# Mutations in a nanobody against a double-stranded RNA-binding domain

The target is the DRBM domain of interferon-inducible double-stranded RNA-dependent protein kinase activator A homolog B, from Xenopus laevis.

Target sequence: TPIQLLHEFGTKTGNHPVYTLEKAEGQAHNPSFTFRLVIGDITSLGEGPSKKTPKQKAAEFALNILRG

Starting nanobody, numbered sequentially along the chain: EVQLVESGGGVVQPGRSLRLSCAASGFTISYYPMHWVRQAPGKGLEWIGNIALLGGTNYNPSLKSLVTISRDDSTNTLYLQMNSLRAEDTAIYYCARLKYLVTPSGRTPSGGYWGKGTLVTVSS

A model of the two together, with the target as the first chain:
Amino acid sequence: TPIQLLHEFGTKTGNHPVYTLEKAEGQAHNPSFTFRLVIGDITSLGEGPSKKTPKQKAAEFALNILRG
Amino acid sequence: EVQLVESGGGVVQPGRSLRLSCAASGFTISYYPMHWVRQAPGKGLEWIGNIALLGGTNYNPSLKSLVTISRDDSTNTLYLQMNSLRAEDTAIYYCARLKYLVTPSGRTPSGGYWGKGTLVTVSS
Repeated sequence: TPIQLLHEFGTKTGNHPVYTLEKAEGQAHNPSFTFRLVIGDITSLGEGPSKKTPKQKAAEFALNILRG
Repeated sequence: EVQLVESGGGVVQPGRSLRLSCAASGFTISYYPMHWVRQAPGKGLEWIGNIALLGGTNYNPSLKSLVTISRDDSTNTLYLQMNSLRAEDTAIYYCARLKYLVTPSGRTPSGGYWGKGTLVTVSS
């Protein structure tokens, strides 16, 4: 998964991923979560209706830049 | 302190080849995507290409057949090989380690570390 690959990247290079819940908004049955990922020179924001999906999206965006 | 120093520029005749170097210090070059960018007189910045962590390269489609990016991890140096040089390739050439903000709508370069550039003049 992108999250696992970023962890492995961090172990190799010292550039460890840091995930922060940036925003939680919307109503209880229509929530919107934003996770912020910082790794090296990349700041990546992922959004979605649960906490899991935004984190995975943020990781995927960052991984695409790192791998090319 | 992060530093990038380009070298290898100069005056060359049309049709010739030239290899530019970018010496990196203060970081391990293979741990970051690295970029080459140029600016011709009176023009904006033109992205040439990059090299990603695993060595994969991406190029500006208009320049793809003329350039090759490589790096030497043992000397912490990035290279740009340019072939069949033309007058329009006259420019200041920069190497860069770019910072990005990435959102669902796209990615935006948000600065980075740049060298001072090296001038390439293609002239008879």

All structures and binding effects here are computed, and would need experiments to confirm them.

## Trial 1: Val102 to Ala

Changing Val102 to Ala in the binder's CDR3 is predicted to be tolerated. Valine lies against target Ser44, Phe61 and Ile65, while its backbone hydrogen-bonds to the target strand at Thr43 and Leu45. Alanine loses Phe61 and Ile65 but keeps the rest, and binder Thr103 gains contact with target Leu45. The backbone pairing may matter more here than side-chain size. The starting sequence remains the working design.

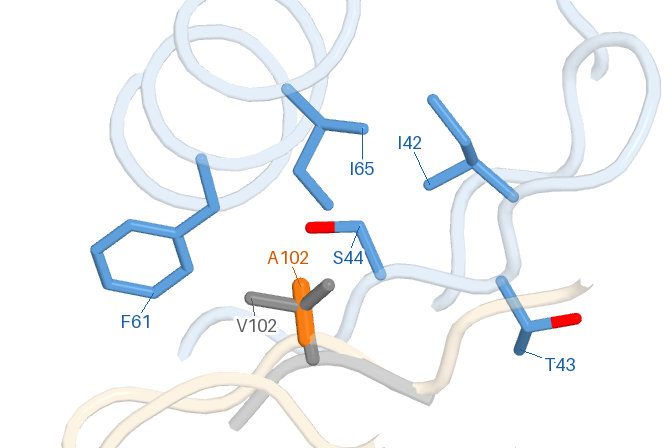
Val102 to Ala near target Ser44, Phe61 and Ile65, with the old side chain gray, the new one orange and target residues blue. Only one of the repeated predictions is pictured each time, with dashes for its possible hydrogen bonds; the text follows the consensus of the predictions, so the two can differ.

## Trial 2: Leu98 to Asn

With Leu98 to Asn in CDR3, the nanobody is predicted to bind far worse. Leucine only grazes target Asp41, and the variant cannot be placed reliably on the target, so contacts do not explain the loss. The hydrophobic side chain may support the shape of the loop. Leu98 stays.

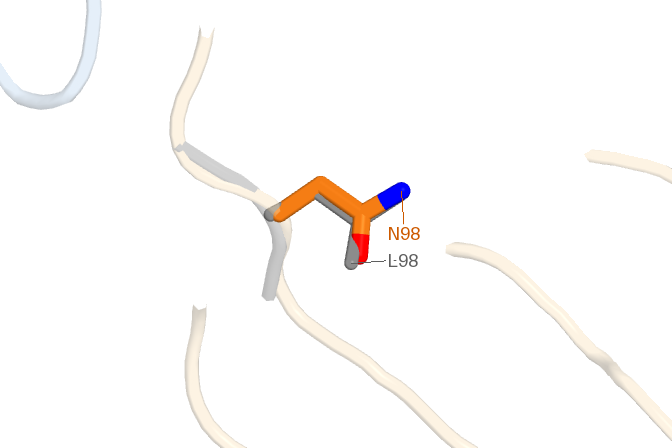
Leu98 to Asn, with no target residue near enough to show.

## Trial 3: Asn58 to Val

Asn58 to Val, in CDR2, is expected neither to help nor to hurt. Asparagine donates a hydrogen bond to the backbone of target Gly68, whereas valine cannot and hardly reaches that residue. The bond appears to contribute little, and the working design is unchanged.

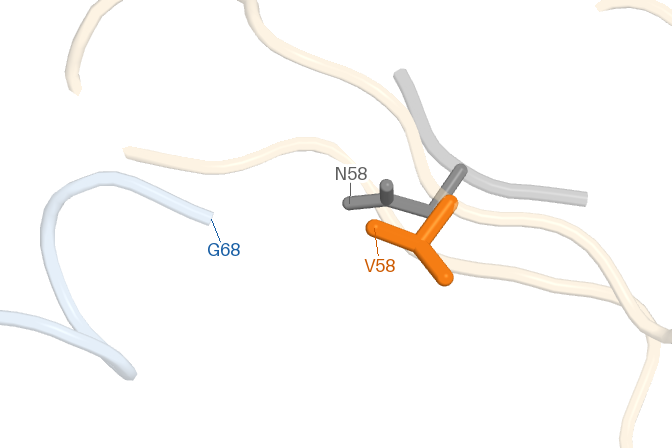
Asn58 to Val beside target Gly68.

## Trial 4: Leu53 to Phe

The CDR2 mutation Leu53 to Phe leaves predicted binding about the same. Both residues rest against target Phe9 and Leu66 and share a backbone hydrogen bond with the latter. The larger ring also reaches target Thr13, and binder Leu54 meets target Arg67. The added contact brings no evident benefit, and the mutation is set aside.

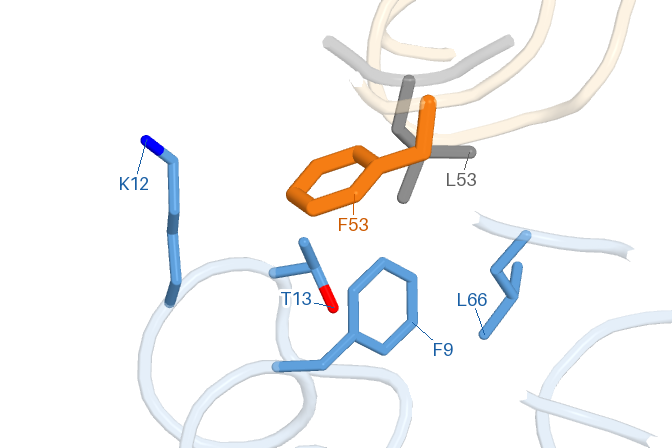
Leu53 to Phe among target Phe9, Lys12, Thr13 and Leu66.

## Trial 5: Tyr32 to Asn

In CDR1, Tyr32 to Asn is predicted to be severely damaging. Tyrosine lies against target Asn15 and Asp41 and hydrogen-bonds to Asn15. The variant yields no dependable model of the complex, but asparagine plausibly lacks the reach and flat surface to engage both loop residues. Tyr32 is retained.

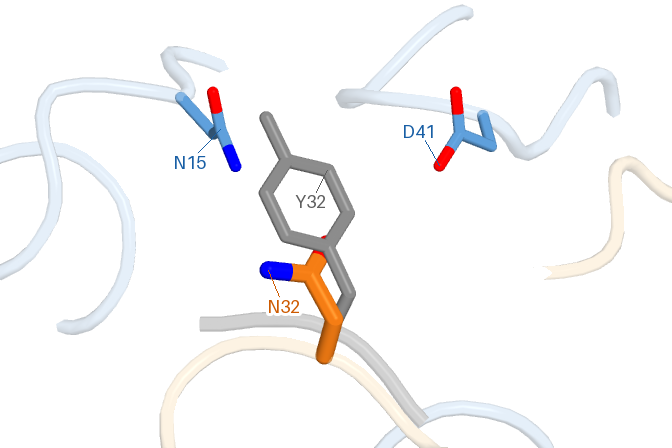
Tyr32 to Asn near target Asn15 and Asp41.

## Trial 6: Arg107 to Val

Arg107 to Val, in CDR3, is expected to help greatly. Both side chains contact target Ile65. Elsewhere, binder Tyr100 gains contact with target Ile42, while binder Lys99 leaves target Asp41. Removing a long, charged side chain from beside a hydrophobic helix surface may let the loop settle more favorably. Val107 enters the working design.

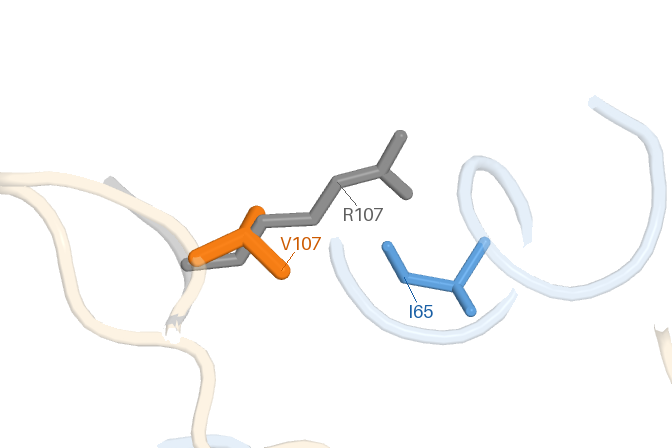
Arg107 to Val beside target Ile65.

## Trial 7: Ala52 to Gly

A nanobody carrying Ala52 to Gly in CDR2 is predicted to bind about as well as the working design. Alanine sits against target Arg67, while glycine only brushes Leu66, Arg67 and Gly68. Binder Leu53 loses target Phe9, and binder Asn58 picks up a hydrogen bond to the target's Gly68 backbone. These small shifts may offset each other. Ala52 stays.

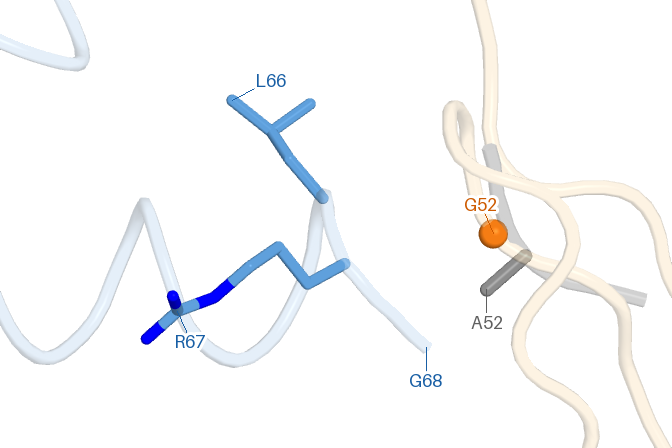
Ala52 to Gly near target Leu66, Arg67 and Gly68.

## Trial 8: Thr103 to Ile

Thr103 to Ile, in CDR3, is expected to hurt. Threonine makes only glancing contact with target Leu45 and Phe61. Isoleucine settles against Leu45, and binder Lys99 returns to target Asp41. These gains do not explain the decline, though the bulkier side chain might disturb the loop. The mutation is dropped.

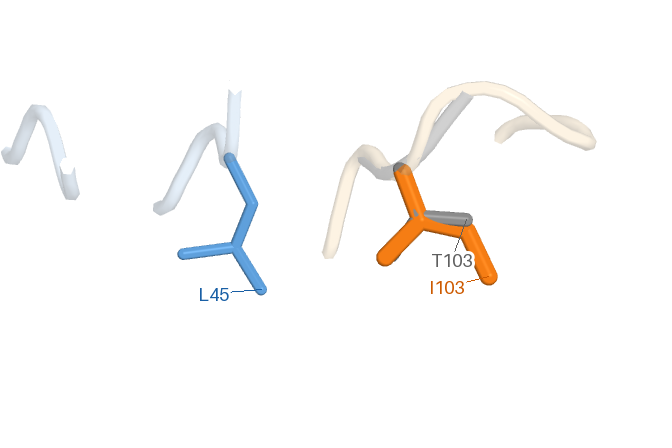
Thr103 to Ile beside target Leu45.

## Trial 9: Pro109 to Leu

Changing Pro109 to Leu in CDR3 is predicted to be advantageous. Neither residue has lasting contact with the target, so the effect is probably indirect. Binder Thr103 now meets target Leu45, while binder Pro33 loses target Leu66. Releasing proline's backbone constraint may allow CDR3 to adjust. Leu109 joins Val107 in the working design.

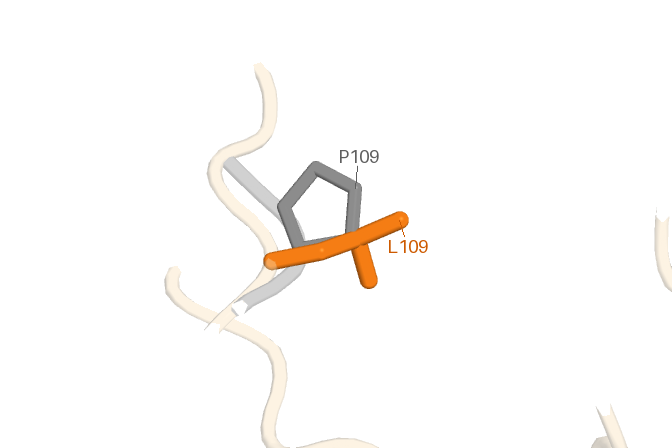
Pro109 to Leu, with no target residue close enough to appear.

## Trial 10: Ser105 to His

Ser105 to His, also in CDR3, is predicted to be neutral. Neither side chain consistently reaches the target, which may explain why the larger one is accommodated. Binder Val107 loses contact with target Ile65 at no apparent cost. The working design keeps serine.

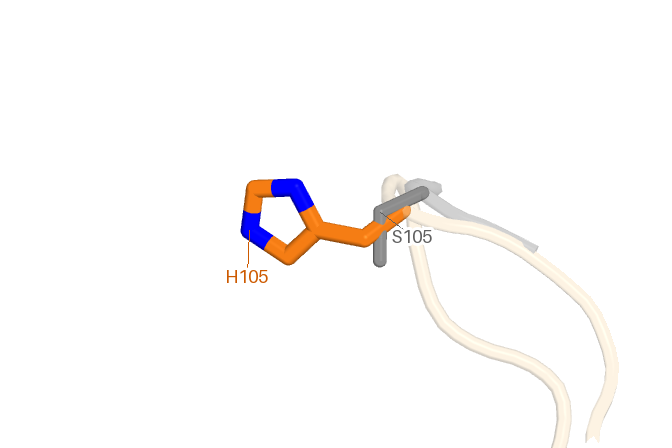
Ser105 to His, with no target residue within drawing range.

## Trial 11: Leu101 to Tyr

Predicted binding changes little with Leu101 to Tyr in CDR3. Leucine touches target Thr43, and tyrosine extends along the strand to Leu45 as well. Either an aliphatic or an aromatic side chain seems to suit this surface. The mutation is not carried forward.

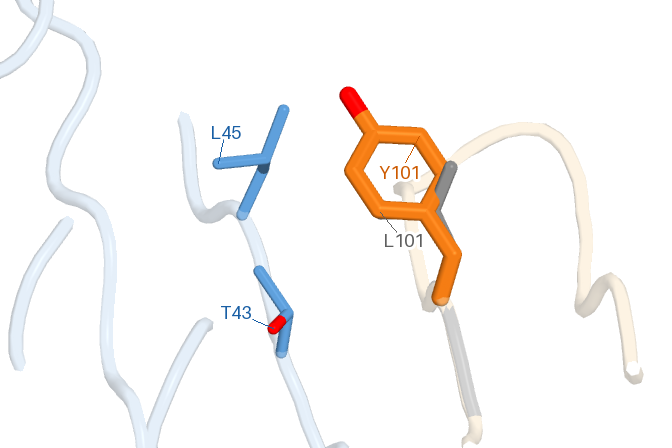
Leu101 to Tyr near target Thr43 and Leu45.

## Trial 12: Asn58 to His

In CDR2, Asn58 to His is predicted to be tolerated. Asparagine scarcely reaches target Gly68 in the working design, whereas histidine rests against it. Together with the valine result, this suggests that little depends on contact here. Asn58 remains.

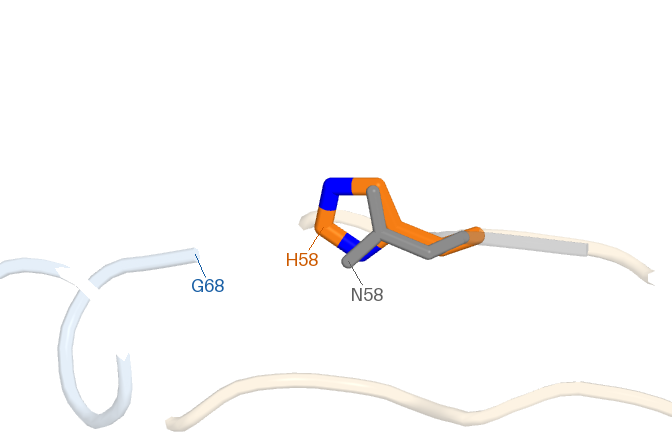
Asn58 to His beside target Gly68.

## Trial 13: Val107 to Ile

Val107 to Ile, in CDR3, is expected to make little difference. Although larger, isoleucine only skims target Ile65, which valine contacts more fully. The earlier gain at this position may therefore owe more to removing arginine than to a precise fit. Valine is kept.

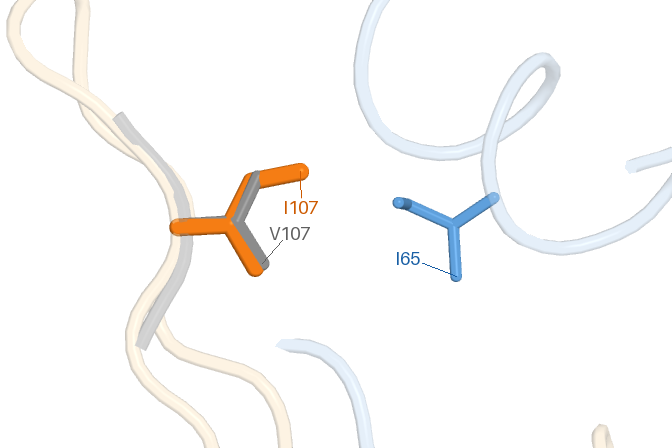
Val107 to Ile near target Ile65.

## Trial 14: Tyr100 to Glu

With Tyr100 to Glu in CDR3, the design is predicted to bind much worse. The backbone hydrogen bonds to target Asp41 and Thr43 survive, but the ring's contacts with target Ile42 and Ile65 disappear. A carboxylate probably suits this hydrophobic patch poorly and may be repelled by Asp41.

The disturbance spreads: binder Tyr32 loses its hydrogen bond to target Asn15, and binder Pro104 and Val107 part from target Glu47 and Ile65, respectively. Binder Pro33 gains contact with target Ile42 and binder Leu54 a backbone bond to target Leu66, evidently without compensating. Tyr100 stays.

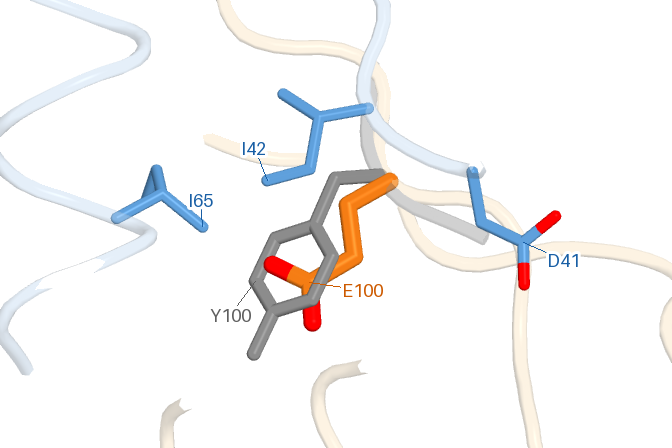
Tyr100 to Glu among target Asp41, Ile42 and Ile65.

## Trial 15: Leu53 to Pro

The CDR2 mutation Leu53 to Pro gives a design predicted to bind better. Proline preserves contact with target Phe9 and Leu66 but, having no amide hydrogen, gives up the backbone bond to Leu66. Binder Leu54 now bonds to that backbone and lies against Leu66, and binder Gly56 forms a backbone bond with target Arg67. Binder Val107 loses target Ile65. Proline may hold CDR2 in a shape that better matches the end of the target helix. Pro53 enters the working design.

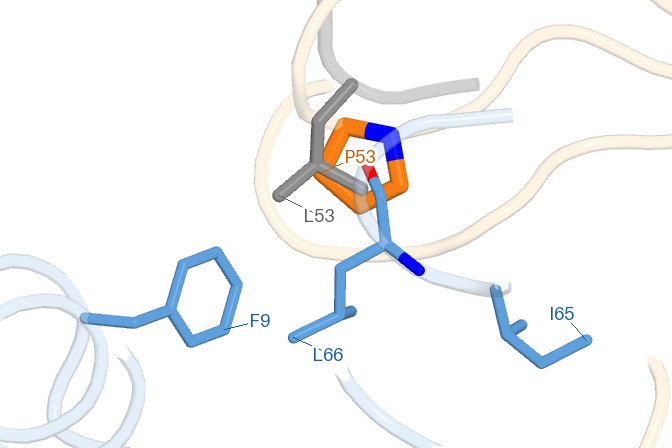
Leu53 to Pro near target Phe9, Ile65 and Leu66.

## Trial 16: Pro53 to Trp

Pro53 to Trp is predicted to be damaging. Tryptophan still contacts target Phe9 and Leu66 and restores this position's backbone bond to Leu66. However, binder Leu54 loses its bond and contact with Leu66, and binder Gly56 its bond to target Arg67. This reversal suggests that loop shape matters more here than bulk, consistent with phenylalanine's lack of benefit. Proline is retained.

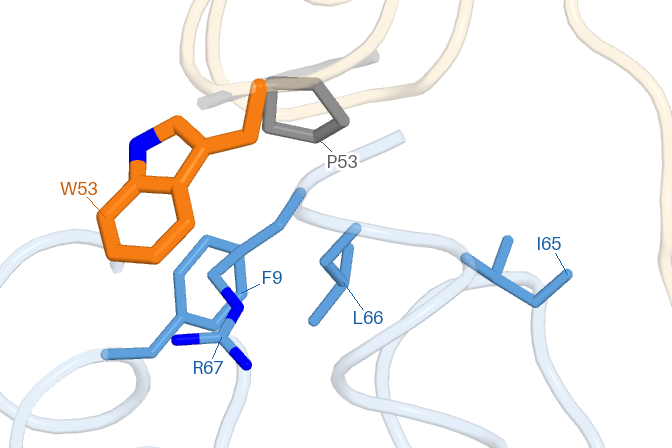
Pro53 to Trp among target Phe9, Ile65, Leu66 and Arg67.

## The design with Leu53 to Pro, Arg107 to Val and Pro109 to Leu

The best design of the series carries these three mutations. It is predicted to bind far better than the starting nanobody, and its interface is modelled with confidence.

Final sequence: EVQLVESGGGVVQPGRSLRLSCAASGFTISYYPMHWVRQAPGKGLEWIGNIAPLGGTNYNPSLKSLVTISRDDSTNTLYLQMNSLRAEDTAIYYCARLKYLVTPSGVTLSGGYWGKGTLVTVSS

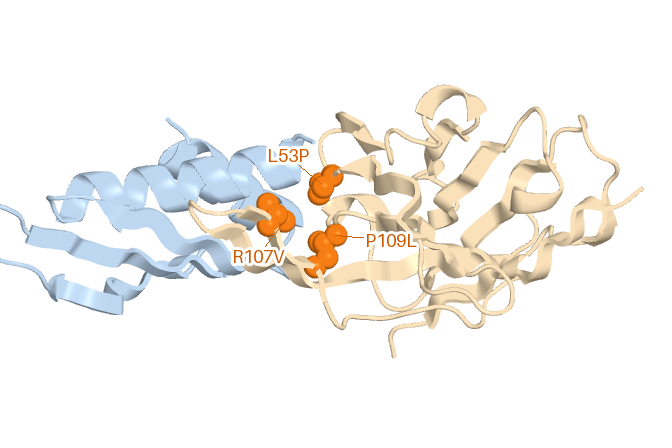
The whole final complex, with the target pale blue, the binder pale orange and side chains that differ from the start as orange spheres.

## What this target wants from a binder

The predictions favor a CDR3 whose backbone, at positions 100 and 102, pairs with target Asp41, Thr43 and Leu45. Position 100 also appears to need a large side chain, such as tyrosine, over target Ile42 and Ile65, while 102 accepts valine or alanine and 101 leucine or tyrosine. In CDR1, Tyr32 is favored against target Asn15 and Asp41. Binder Arg97 forms a salt bridge with that aspartate, although no trial tests its importance.

In CDR2, the models prefer proline at 53 against target Phe9 and Leu66, with the binder's Leu54 and Gly56 backbones bonding to the helix end. In CDR3, they prefer valine or isoleucine to arginine at 107, and favor leucine at 98 and 109 despite little direct contact.

Among the residues tried, the predictions argue against asparagine at binder positions 32 and 98, glutamate at 100, isoleucine at 103 and tryptophan in place of Pro53. Extra contact alone brings no dependable gain in predicted binding, which seems to rest more on loop shape and on keeping charge away from the hydrophobic surface around target Ile65.